# Reading an antibody interface on a bacterial methyltransferase

The target is ribosomal RNA small subunit methyltransferase G from Rhodobacterales, possibly a single domain of it. The binder is an antibody Fv, a heavy-chain and a light-chain variable domain. Every structure and outcome below was computed, not measured, so experiments might disagree.

Target sequence: MDPQAELREADVDVSRETVETLEQYVRLLRTWNTKINIVAPGTVRDAWSRHIVDSAQLFPMMREGQHWLDVGSGGGLPGLVVAILAKEDARDLEVTCVESDARKCAFMRTVARELKLPVQILRARVEELEPQRADVISARALTQLPGLLDIASRHLSDGGVALFPKGEKYALEVEKARERWTFRCEQVQSKTHPDAVVLKIGDLRRA

Starting binder sequence: VH: QVQLVQSGAEVKKPGESVKVSCKASGYTFTNKFIHWVRQAPGQGLEWMGWISPLTGYTQYNEKFKGRVTITADKSTSTAYMELSSLRSEDTAVYYCARRDYAFKYWGQGTTVTVSS VL: DIQMTQSPSSLSASVGDRVTITCKASQNIRDRLAWYQQKPGKAPKLLISSASSLQSGVPSRFSGSGSGTDFTLTISSLQPEDFATYFCQQVRKKRLTFGQGTKVEIK

Folding the sequences together gives this model.
Amino acid sequence: MDPQAELREADVDVSRETVETLEQYVRLLRTWNTKINIVAPGTVRDAWSRHIVDSAQLFPMMREGQHWLDVGSGGGLPGLVVAILAKEDARDLEVTCVESDARKCAFMRTVARELKLPVQILRARVEELEPQRADVISARALTQLPGLLDIASRHLSDGGVALFPKGEKYALEVEKARERWTFRCEQVQSKTHPDAVVLKIGDLRRA
Amino acid sequence: QVQLVQSGAEVKKPGESVKVSCKASGYTFTNKFIHWVRQAPGQGLEWMGWISPLTGYTQYNEKFKGRVTITADKSTSTAYMELSSLRSEDTAVYYCARRDYAFKYWGQGTTVTVSS
Amino acid sequence: DIQMTQSPSSLSASVGDRVTITCKASQNIRDRLAWYQQKPGKAPKLLISSASSLQSGVPSRFSGSGSGTDFTLTISSLQPEDFATYFCQQVRKKRLTFGQGTKVEIK
Repeated sequence: MDPQAELREADVDVSRETVETLEQYVRLLRTWNTKINIVAPGTVRDAWSRHIVDSAQLFPMMREGQHWLDVGSGGGLPGLVVAILAKEDARDLEVTCVESDARKCAFMRTVARELKLPVQILRARVEELEPQRADVISARALTQLPGLLDIASRHLSDGGVALFPKGEKYALEVEKARERWTFRCEQVQSKTHPDAVVLKIGDLRRA
Repeated sequence: QVQLVQSGAEVKKPGESVKVSCKASGYTFTNKFIHWVRQAPGQGLEWMGWISPLTGYTQYNEKFKGRVTITADKSTSTAYMELSSLRSEDTAVYYCARRDYAFKYWGQGTTVTVSS
Repeated sequence: DIQMTQSPSSLSASVGDRVTITCKASQNIRDRLAWYQQKPGKAPKLLISSASSLQSGVPSRFSGSGSGTDFTLTISSLQPEDFATYFCQQVRKKRLTFGQGTKVEIK
């Protein structure tokens, strides 16, 4: 089990220093999860593949852009993982994590401070937040696709893209979303879940 | 239209410091990093560092670490680069630049001359 | 740091000539390369991003190719306004680095 090789198979080529930073994040996550259940306890043992690689695979899906908004960030997945990867990547990337739970925000702020991450942690409900003009929006399992597109329409910049991990029933969610929205949709096979995809959505307009 | 307007030319003596300003307009200042790049006479381009105006986080080229300080003032949409302990080899044109993928937007350049 | 080495350092050419400039990276940068043109007293001008993507307003006689470590800028039919210095730049890793430049002079 080589962490760096596992990331490389997900198209994430990083230094050993970055791997060590991600391992520090995992250690913080495990410590805090005993107190506040940031992630499901059954996933903590396999946190590297289930959370780190699963989050990291989104990073290469962004070609351009400088503002990444992670909605319902929880423990910072994928937002803080993206921020760690961005430390050595040439892209000028600013990450904003939105989370309404005060304890999860405290965790994320602790991680950002200890790992010296250039991130903004907003304690807010996303529907009450001023438009963020993000180049990329991510969200894991926050709500169904039509609701996610409501969020994206408010917070995406022109030309921005949304990255939404979805299970094998994603086609039904896309069909339902097209009742209210027009959008370009690319399905990228998940590197960590064989029956899952990441929906890469752009050119979002109301139908 | 994005514009980066820099402060005027400076003449300095060795051992002094210089602070160059870069006023940004035409976009939301906190959404983009500001980079500094210099070019000695007849020489190539040399990246010095960047700042995130949103968070204040910086990264410096190790060659200049310890002598360069990059700051940003959100209220005036202005970035600054200060280079201390000037030497004659610091004579160069100093550019601020903003990138999307690569550096499309450049300031007009500020000539800094270091002579005794 | 990723070293960027350009060849040649200078060249002489006539109007109408095909000009080729190469740029070699010390490690794999995929397609994360930009090309710039710089005229005396001016800031660099971005010509090409992502190794081959021509910027808006740049004449189609400019083209870029390559990936990994070896990259090429080509001017298919040199014009009088193309006499300038050309720089490559890697945009793969945060510590951005430029090639030393290639001066294109009139023969």

Residues are numbered sequentially along each chain, not by an antibody scheme.

## The site

The target's surface here mixed acidic residues (Glu88, Asp89, Asp92, Glu94) with basic ones (Lys116, Arg133) and a less polar patch around Pro118. In the starting model, heavy-chain Phe33 lay against target Asp92, Leu93 and Glu94, while heavy-chain Arg99 formed a salt bridge with Asp92. Heavy-chain Thr55 and Tyr57 rested on Pro118. Light-chain Lys93 and Lys94 reached the helix containing Glu88 and Asp89.

Each variant was compared with the baseline, meaning the best design up to that point.

## Heavy-chain Phe33 to Tyr and Tyr57 to Asn, light-chain Lys94 to Arg

As a result of tyrosine in place of heavy-chain Phe33, asparagine in place of heavy-chain Tyr57 and arginine in place of light-chain Lys94, predicted affinity toward the target was lost, and the baseline stood. Phe33 had covered Asp92 to Glu94, Tyr57 had touched Pro118, and Lys94 had gripped the Glu88 helix. The variant's pose was too uncertain to show what replaced these contacts. Asparagine's lack of an aromatic ring may have hurt at Pro118, but the three effects cannot be separated.

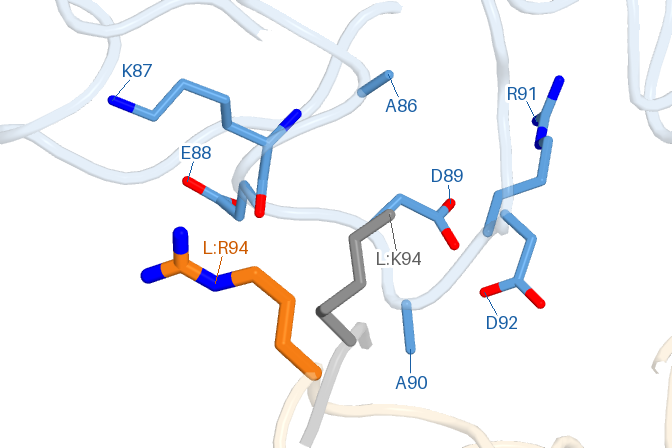
Light-chain arginine in place of Lys94 near target Glu88 and Asp89, with the old side chain gray, the new one orange and target residues blue. Dashes in these pictures mark polar contacts in a single prediction; the text follows the consensus of the predictions, so the two can differ.

## Heavy-chain Lys32 to Leu and Ser52 to Arg

Two changes were made to the heavy chain: leucine in place of Lys32 and arginine in place of Ser52. The predicted outcome for binding was a steep decline, so the baseline stayed. Lys32 had packed against target Gln66, and Ser52 had hydrogen-bonded to Glu94. No reliable model of the variant emerged. Arginine is far larger than serine and may not have fitted, though leucine could equally have done the harm.

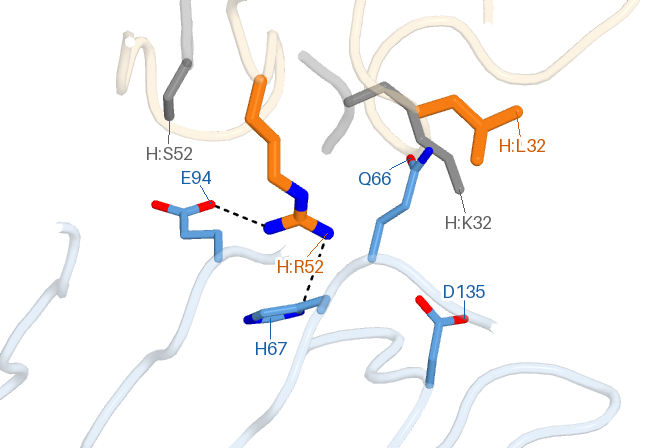
Heavy-chain arginine in place of Ser52 and leucine in place of Lys32, with target Gln66 and Glu94.

## Heavy-chain Leu54 to Ile and Asp100 to Ser, light-chain Arg32 to Gly

Isoleucine in place of heavy-chain Leu54, serine in place of heavy-chain Asp100 and glycine in place of light-chain Arg32 were evaluated together, and the predicted call was unfavorable. The baseline was kept. Ile54 still packed on target Glu94 and Gln120, and residue 100 kept its backbone hydrogen bond to Gln66. Gly32 made no lasting contact, whereas Arg32 had sat near the like-charged Arg91. Light-chain Arg92 also lost its salt bridge with Asp13, which may account for part of the decline.

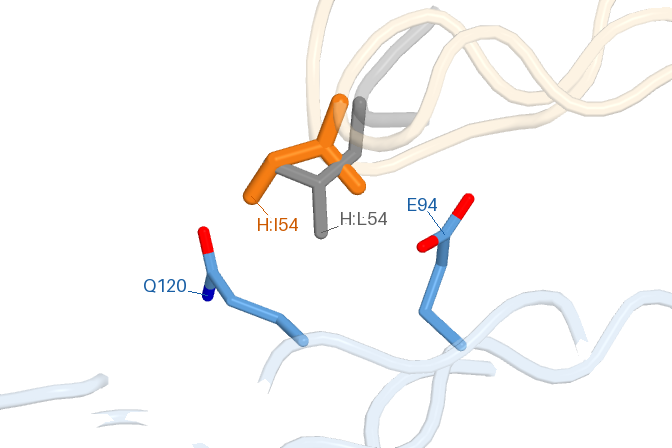
Heavy-chain isoleucine in place of Leu54 beside target Glu94 and Gln120.

## Heavy-chain Ser52 to Val, light-chain Arg30 to Gly

Now, when it came to valine in place of heavy-chain Ser52 and glycine in place of light-chain Arg30, predicted binding got much worse, and neither change was carried forward. Ser52 had hydrogen-bonded to target Glu94; Arg30 had made only slight contact with Asp11. The new pose could not be trusted. Valine's side chain cannot hydrogen-bond to Glu94, a likely contributor, but the paired change leaves this unproven.

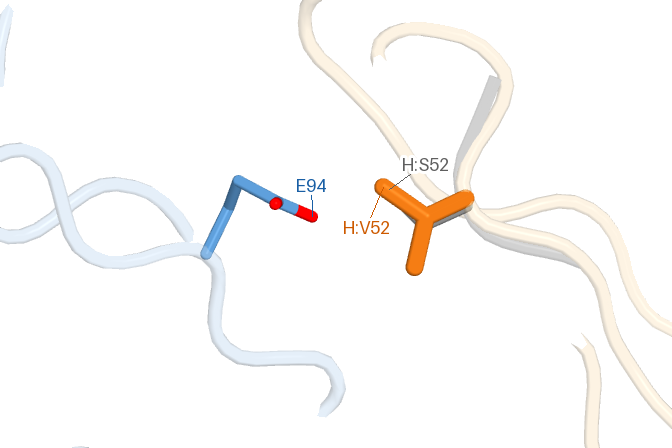
Heavy-chain valine in place of Ser52 near target Glu94, with the variant laid onto the earlier pose.

## Heavy-chain Phe33 to Asn, light-chain Lys93 to Ser

As a result of asparagine in place of heavy-chain Phe33 and serine in place of light-chain Lys93, much of the predicted affinity was lost. The baseline remained. Phe33 had packed along target Asp92, Leu93 and Glu94, while Lys93 had formed a salt bridge with Glu88. The model did not settle on a dependable arrangement for either replacement. Serine has no charge to pair with Glu88, which may explain some of the loss.

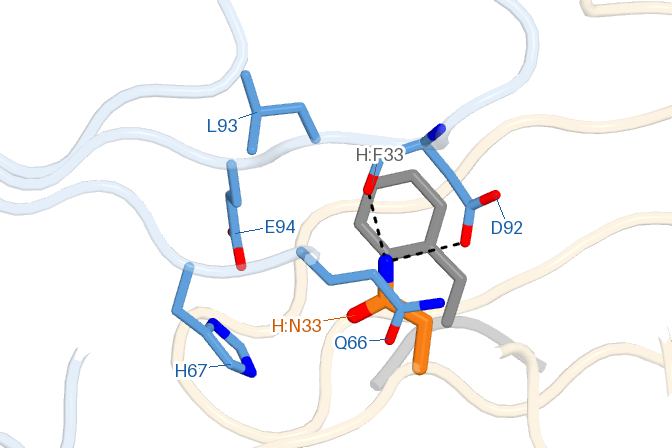
Heavy-chain asparagine in place of Phe33, facing target Asp92, Leu93 and Glu94.

## Heavy-chain Arg99 to Val, light-chain Arg92 to Pro

Two changes were made to the binder: valine in place of heavy-chain Arg99 and proline in place of light-chain Arg92. The predicted outcome was a large decline, leaving the baseline in place. Arg99 had paired with target Asp92 and hydrogen-bonded to the backbone of Ala90; Arg92 had paired with Asp13. The variant's own contacts were unclear. Both replacements removed a positive charge that had faced an acid, a probable reason for the loss.

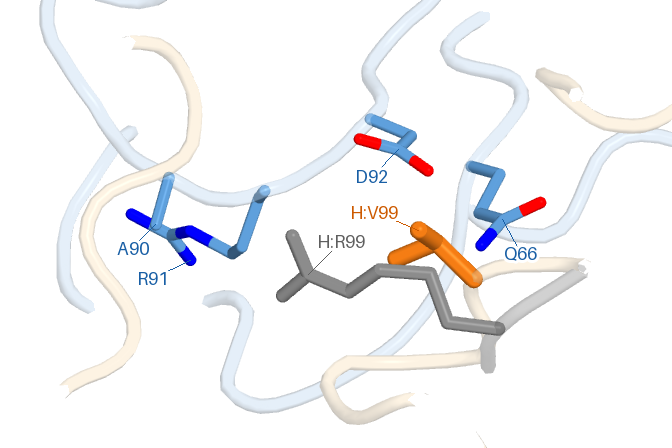
Heavy-chain valine in place of Arg99 near target Ala90 and Asp92, with the variant laid onto the earlier pose.

## Heavy-chain Phe33 to Ile, light-chain Lys94 to Val

Isoleucine in place of heavy-chain Phe33 and valine in place of light-chain Lys94 were evaluated together, and the predicted call was strongly unfavorable. The baseline did not change. Phe33 had covered target Asp92 to Glu94, and Lys94 had lain along Lys87, Glu88 and Asp89. Neither new contact could be read with confidence. Isoleucine offers neither an aromatic ring nor a charge, which may have suited this stretch poorly.

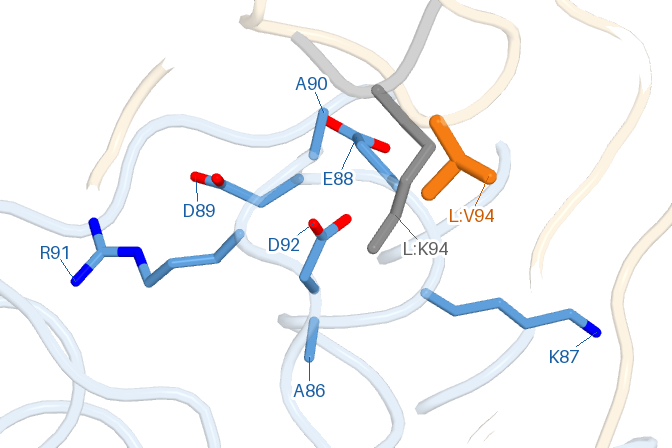
Light-chain valine in place of Lys94 near target Lys87, Glu88 and Asp89.

## Heavy-chain Lys32 to Tyr, light-chain Lys93 to Pro

Now, when it came to tyrosine in place of heavy-chain Lys32 and proline in place of light-chain Lys93, predicted binding got worse, and the baseline held. The whole pose shifted. Tyr32 made only slight contact with target Gln120 and Leu122, and Pro93 moved against Gln66 and Glu94, giving up the salt bridge with Glu88. Heavy-chain Thr55 gained contacts, but His35 lost Asp92 and Ser52 lost Glu94. Losing those polar links may have outweighed the gains.

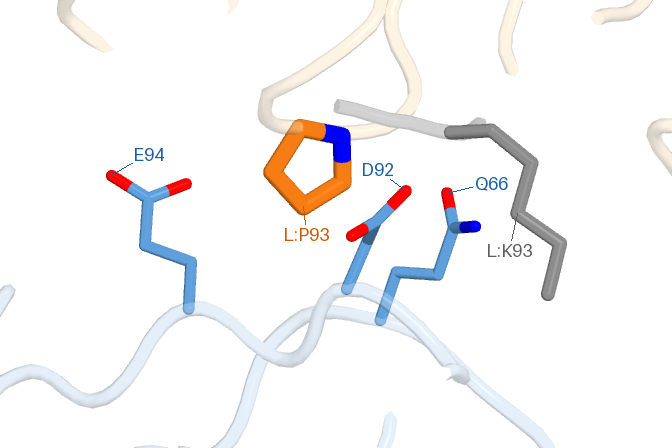
Light-chain proline in place of Lys93 near target Gln66 and Glu94, with the old binder laid onto the new pose.

## Heavy-chain Lys32 to Tyr and Phe33 to Arg

As a result of tyrosine in place of heavy-chain Lys32 and arginine in place of heavy-chain Phe33, predicted affinity was gained, and this variant became the baseline. Tyr32 kept the packing on target Gln66. Arg33 formed salt bridges with Asp92 and Glu94 and hydrogen-bonded to the backbone of Leu93. The pose shifted too, bringing light-chain Arg30 into a salt bridge with Asp89. Arginine's positive charge plausibly suited the two acids, though the pair was not tested separately.

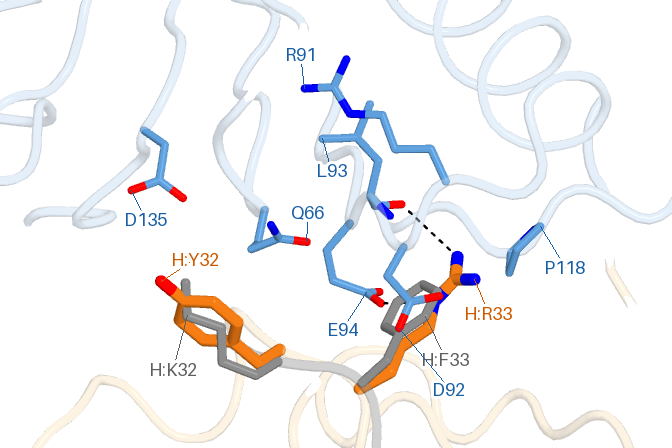
Heavy-chain arginine in place of Phe33 and tyrosine in place of Lys32, with target Gln66, Asp92 and Glu94.

## Heavy-chain Thr28 to Tyr and Tyr57 to Val, light-chain Arg32 to Asn

Three changes were made to the new baseline: tyrosine in place of heavy-chain Thr28, valine in place of heavy-chain Tyr57 and asparagine in place of light-chain Arg32. The predicted outcome was a severe decline, so none was kept. Thr28 had grazed target Arg133, Tyr57 had packed on Pro118, and Arg32 had paired with Asp89. The variant could not be placed reliably. Asparagine's missing charge may have cost the link to Asp89, but the contacts cannot apportion the loss.

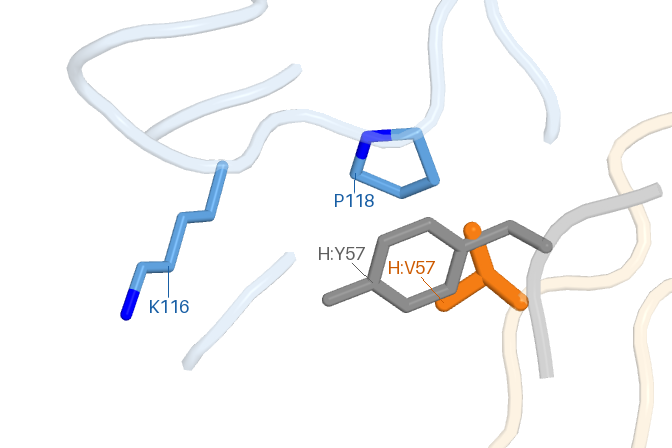
Heavy-chain valine in place of Tyr57 near target Lys116 and Pro118.

## Heavy-chain Asn31 to Arg and Asp100 to Tyr

Arginine in place of heavy-chain Asn31 and tyrosine in place of heavy-chain Asp100 were evaluated together, and the predicted call was neutral. The baseline stayed. Arg31 kept its hold on target His67 and added a hydrogen bond to the backbone of Gln132, despite lying near the like-charged Arg133. Tyr100 packed on Gly65 and Gln66. Light-chain Arg30 meanwhile lost salt bridges with Asp13 and Asp89, so gains and losses may have balanced.

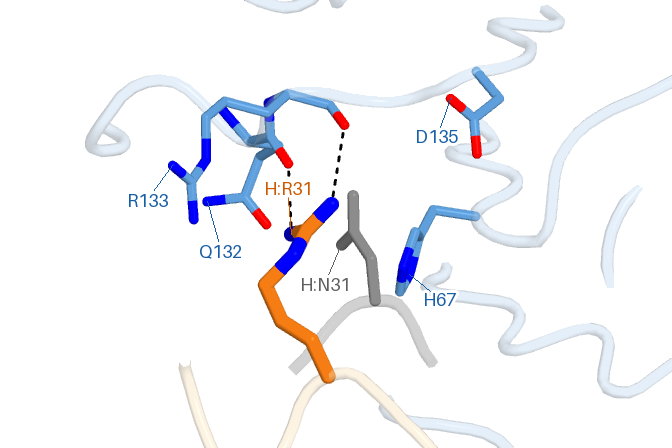
Heavy-chain arginine in place of Asn31 near target His67, Gln132 and Arg133.

## Heavy-chain Asn31 to Arg, light-chain Lys94 to Phe

Now, when it came to arginine in place of heavy-chain Asn31 and phenylalanine in place of light-chain Lys94, predicted binding got better, and both changes entered the baseline. Arg31 again held target His67 and the backbones of Gln132 and Arg133. Since the earlier pose shift, Lys94 had only grazed Ala90; Phe94 packed on Glu88. Light-chain Arg30 again lost its salt bridges. Lys94 had little contact left to lose, which may be why this site now tolerated an uncharged residue.

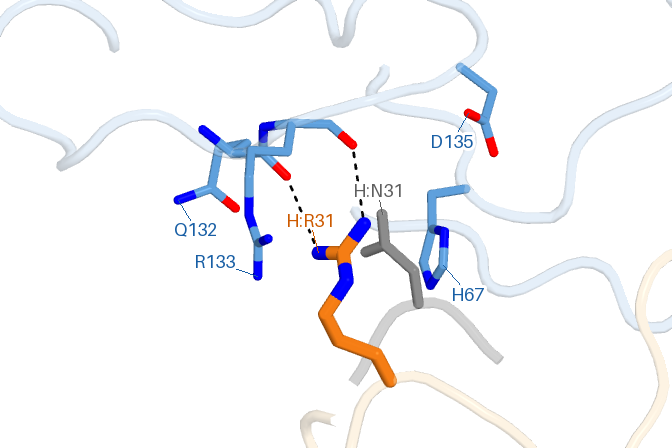
Heavy-chain arginine in place of Asn31, with target His67, Gln132 and Arg133, in the variant that also changed light-chain Lys94.

## Heavy-chain Thr55 to Val, Tyr57 to Phe and Tyr101 to Gly

As a result of valine in place of heavy-chain Thr55, phenylalanine in place of Tyr57 and glycine in place of Tyr101, predicted affinity was gained, and the variant became the baseline. Val55 packed on target Pro118 and Gln120 where Thr55 had met Val119. Phe57 kept its packing on Lys116, Leu117 and Pro118. Tyr101 had made no steady contact, and Gly101 made very little. The less polar side chains at 55 and 57 may have suited Pro118, but no single change can claim the gain.

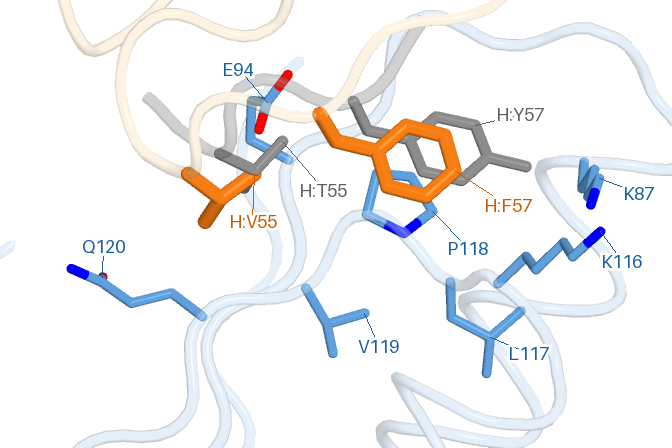
Heavy-chain phenylalanine in place of Tyr57 and valine in place of Thr55, around target Lys116, Pro118 and Gln120.

## Heavy-chain Phe57 to Tyr and Arg99 to Gln, light-chain Arg32 to Ile

Three changes were made to the binder: tyrosine in place of heavy-chain Phe57, glutamine in place of heavy-chain Arg99 and isoleucine in place of light-chain Arg32. The predicted outcome was a large decline, and the baseline stood. Tyr57 kept its packing and even gained a hydrogen bond to the backbone of target Lys116. Gln99 lost the salt bridge with Asp92, and Ile32 lost the one with Asp89. Those two missing charges are the likelier cause.

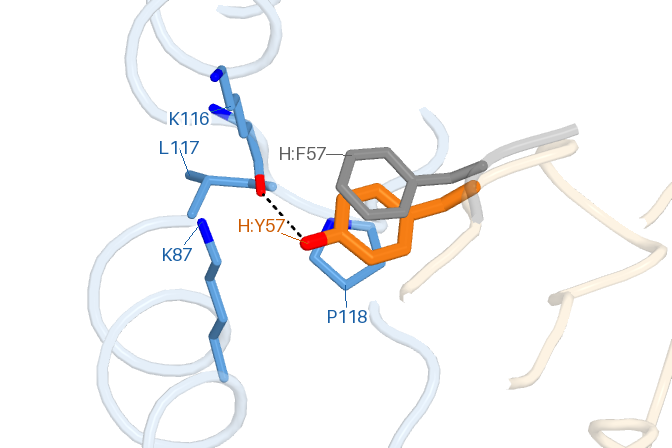
Heavy-chain tyrosine in place of Phe57 beside target Lys116, Leu117 and Pro118.

## The final design

The best design overall was the variant with Val55, Phe57 and Gly101 in the heavy chain, which also carried heavy-chain Arg31, Tyr32 and Arg33 and light-chain Phe94. It was predicted to bind far better than the start.

Final binder sequence: VH: QVQLVQSGAEVKKPGESVKVSCKASGYTFTRYRIHWVRQAPGQGLEWMGWISPLVGFTQYNEKFKGRVTITADKSTSTAYMELSSLRSEDTAVYYCARRDGAFKYWGQGTTVTVSS VL: DIQMTQSPSSLSASVGDRVTITCKASQNIRDRLAWYQQKPGKAPKLLISSASSLQSGVPSRFSGSGSGTDFTLTISSLQPEDFATYFCQQVRKFRLTFGQGTKVEIK

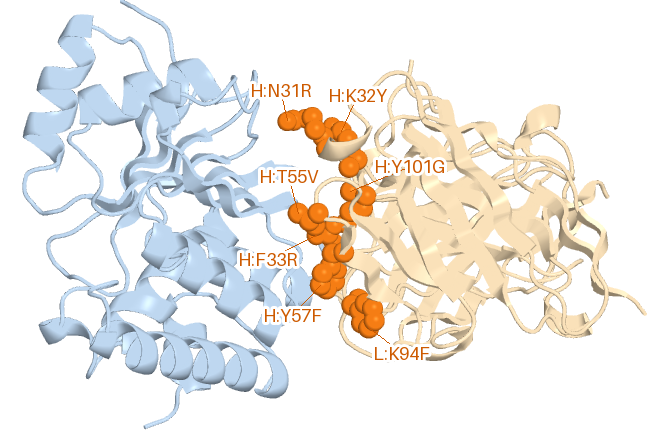
The whole final complex, with the target pale blue, the binder pale orange and the side chains that differ from the start as orange spheres.

## What this target wants from a binder

The predictions favored positive charge against the acidic surface. Heavy-chain Arg33 faced Asp92 and Glu94, and Arg99 faced Asp92; both uncharged replacements of Arg99 came with large losses. At position 33, tyrosine, asparagine and isoleucine all sat in losing variants. Light-chain Arg32, Arg92 and Lys93 met Glu88 or Asp89 in the final model, and every variant that neutralized one of them fell behind, always alongside other changes.

Near Pro118, the predictions favored an aromatic residue at heavy-chain position 57. Asparagine and valine there accompanied losses, while phenylalanine and tyrosine both packed well. Valine at 55 looked suitable, though it was tried only once, in company. Heavy-chain Ser52 was best left small and polar beside Glu94, since arginine and valine both came with large losses.

Some positions remain less certain. Heavy-chain Arg31 appeared in one neutral and one improved variant, and Tyr32 in one worse and one better. Light-chain Phe94 helped only in combination, and the final model showed no clear contact for it. The safest reading is to avoid removing positive charges that face target acids, and to test the combined changes one at a time.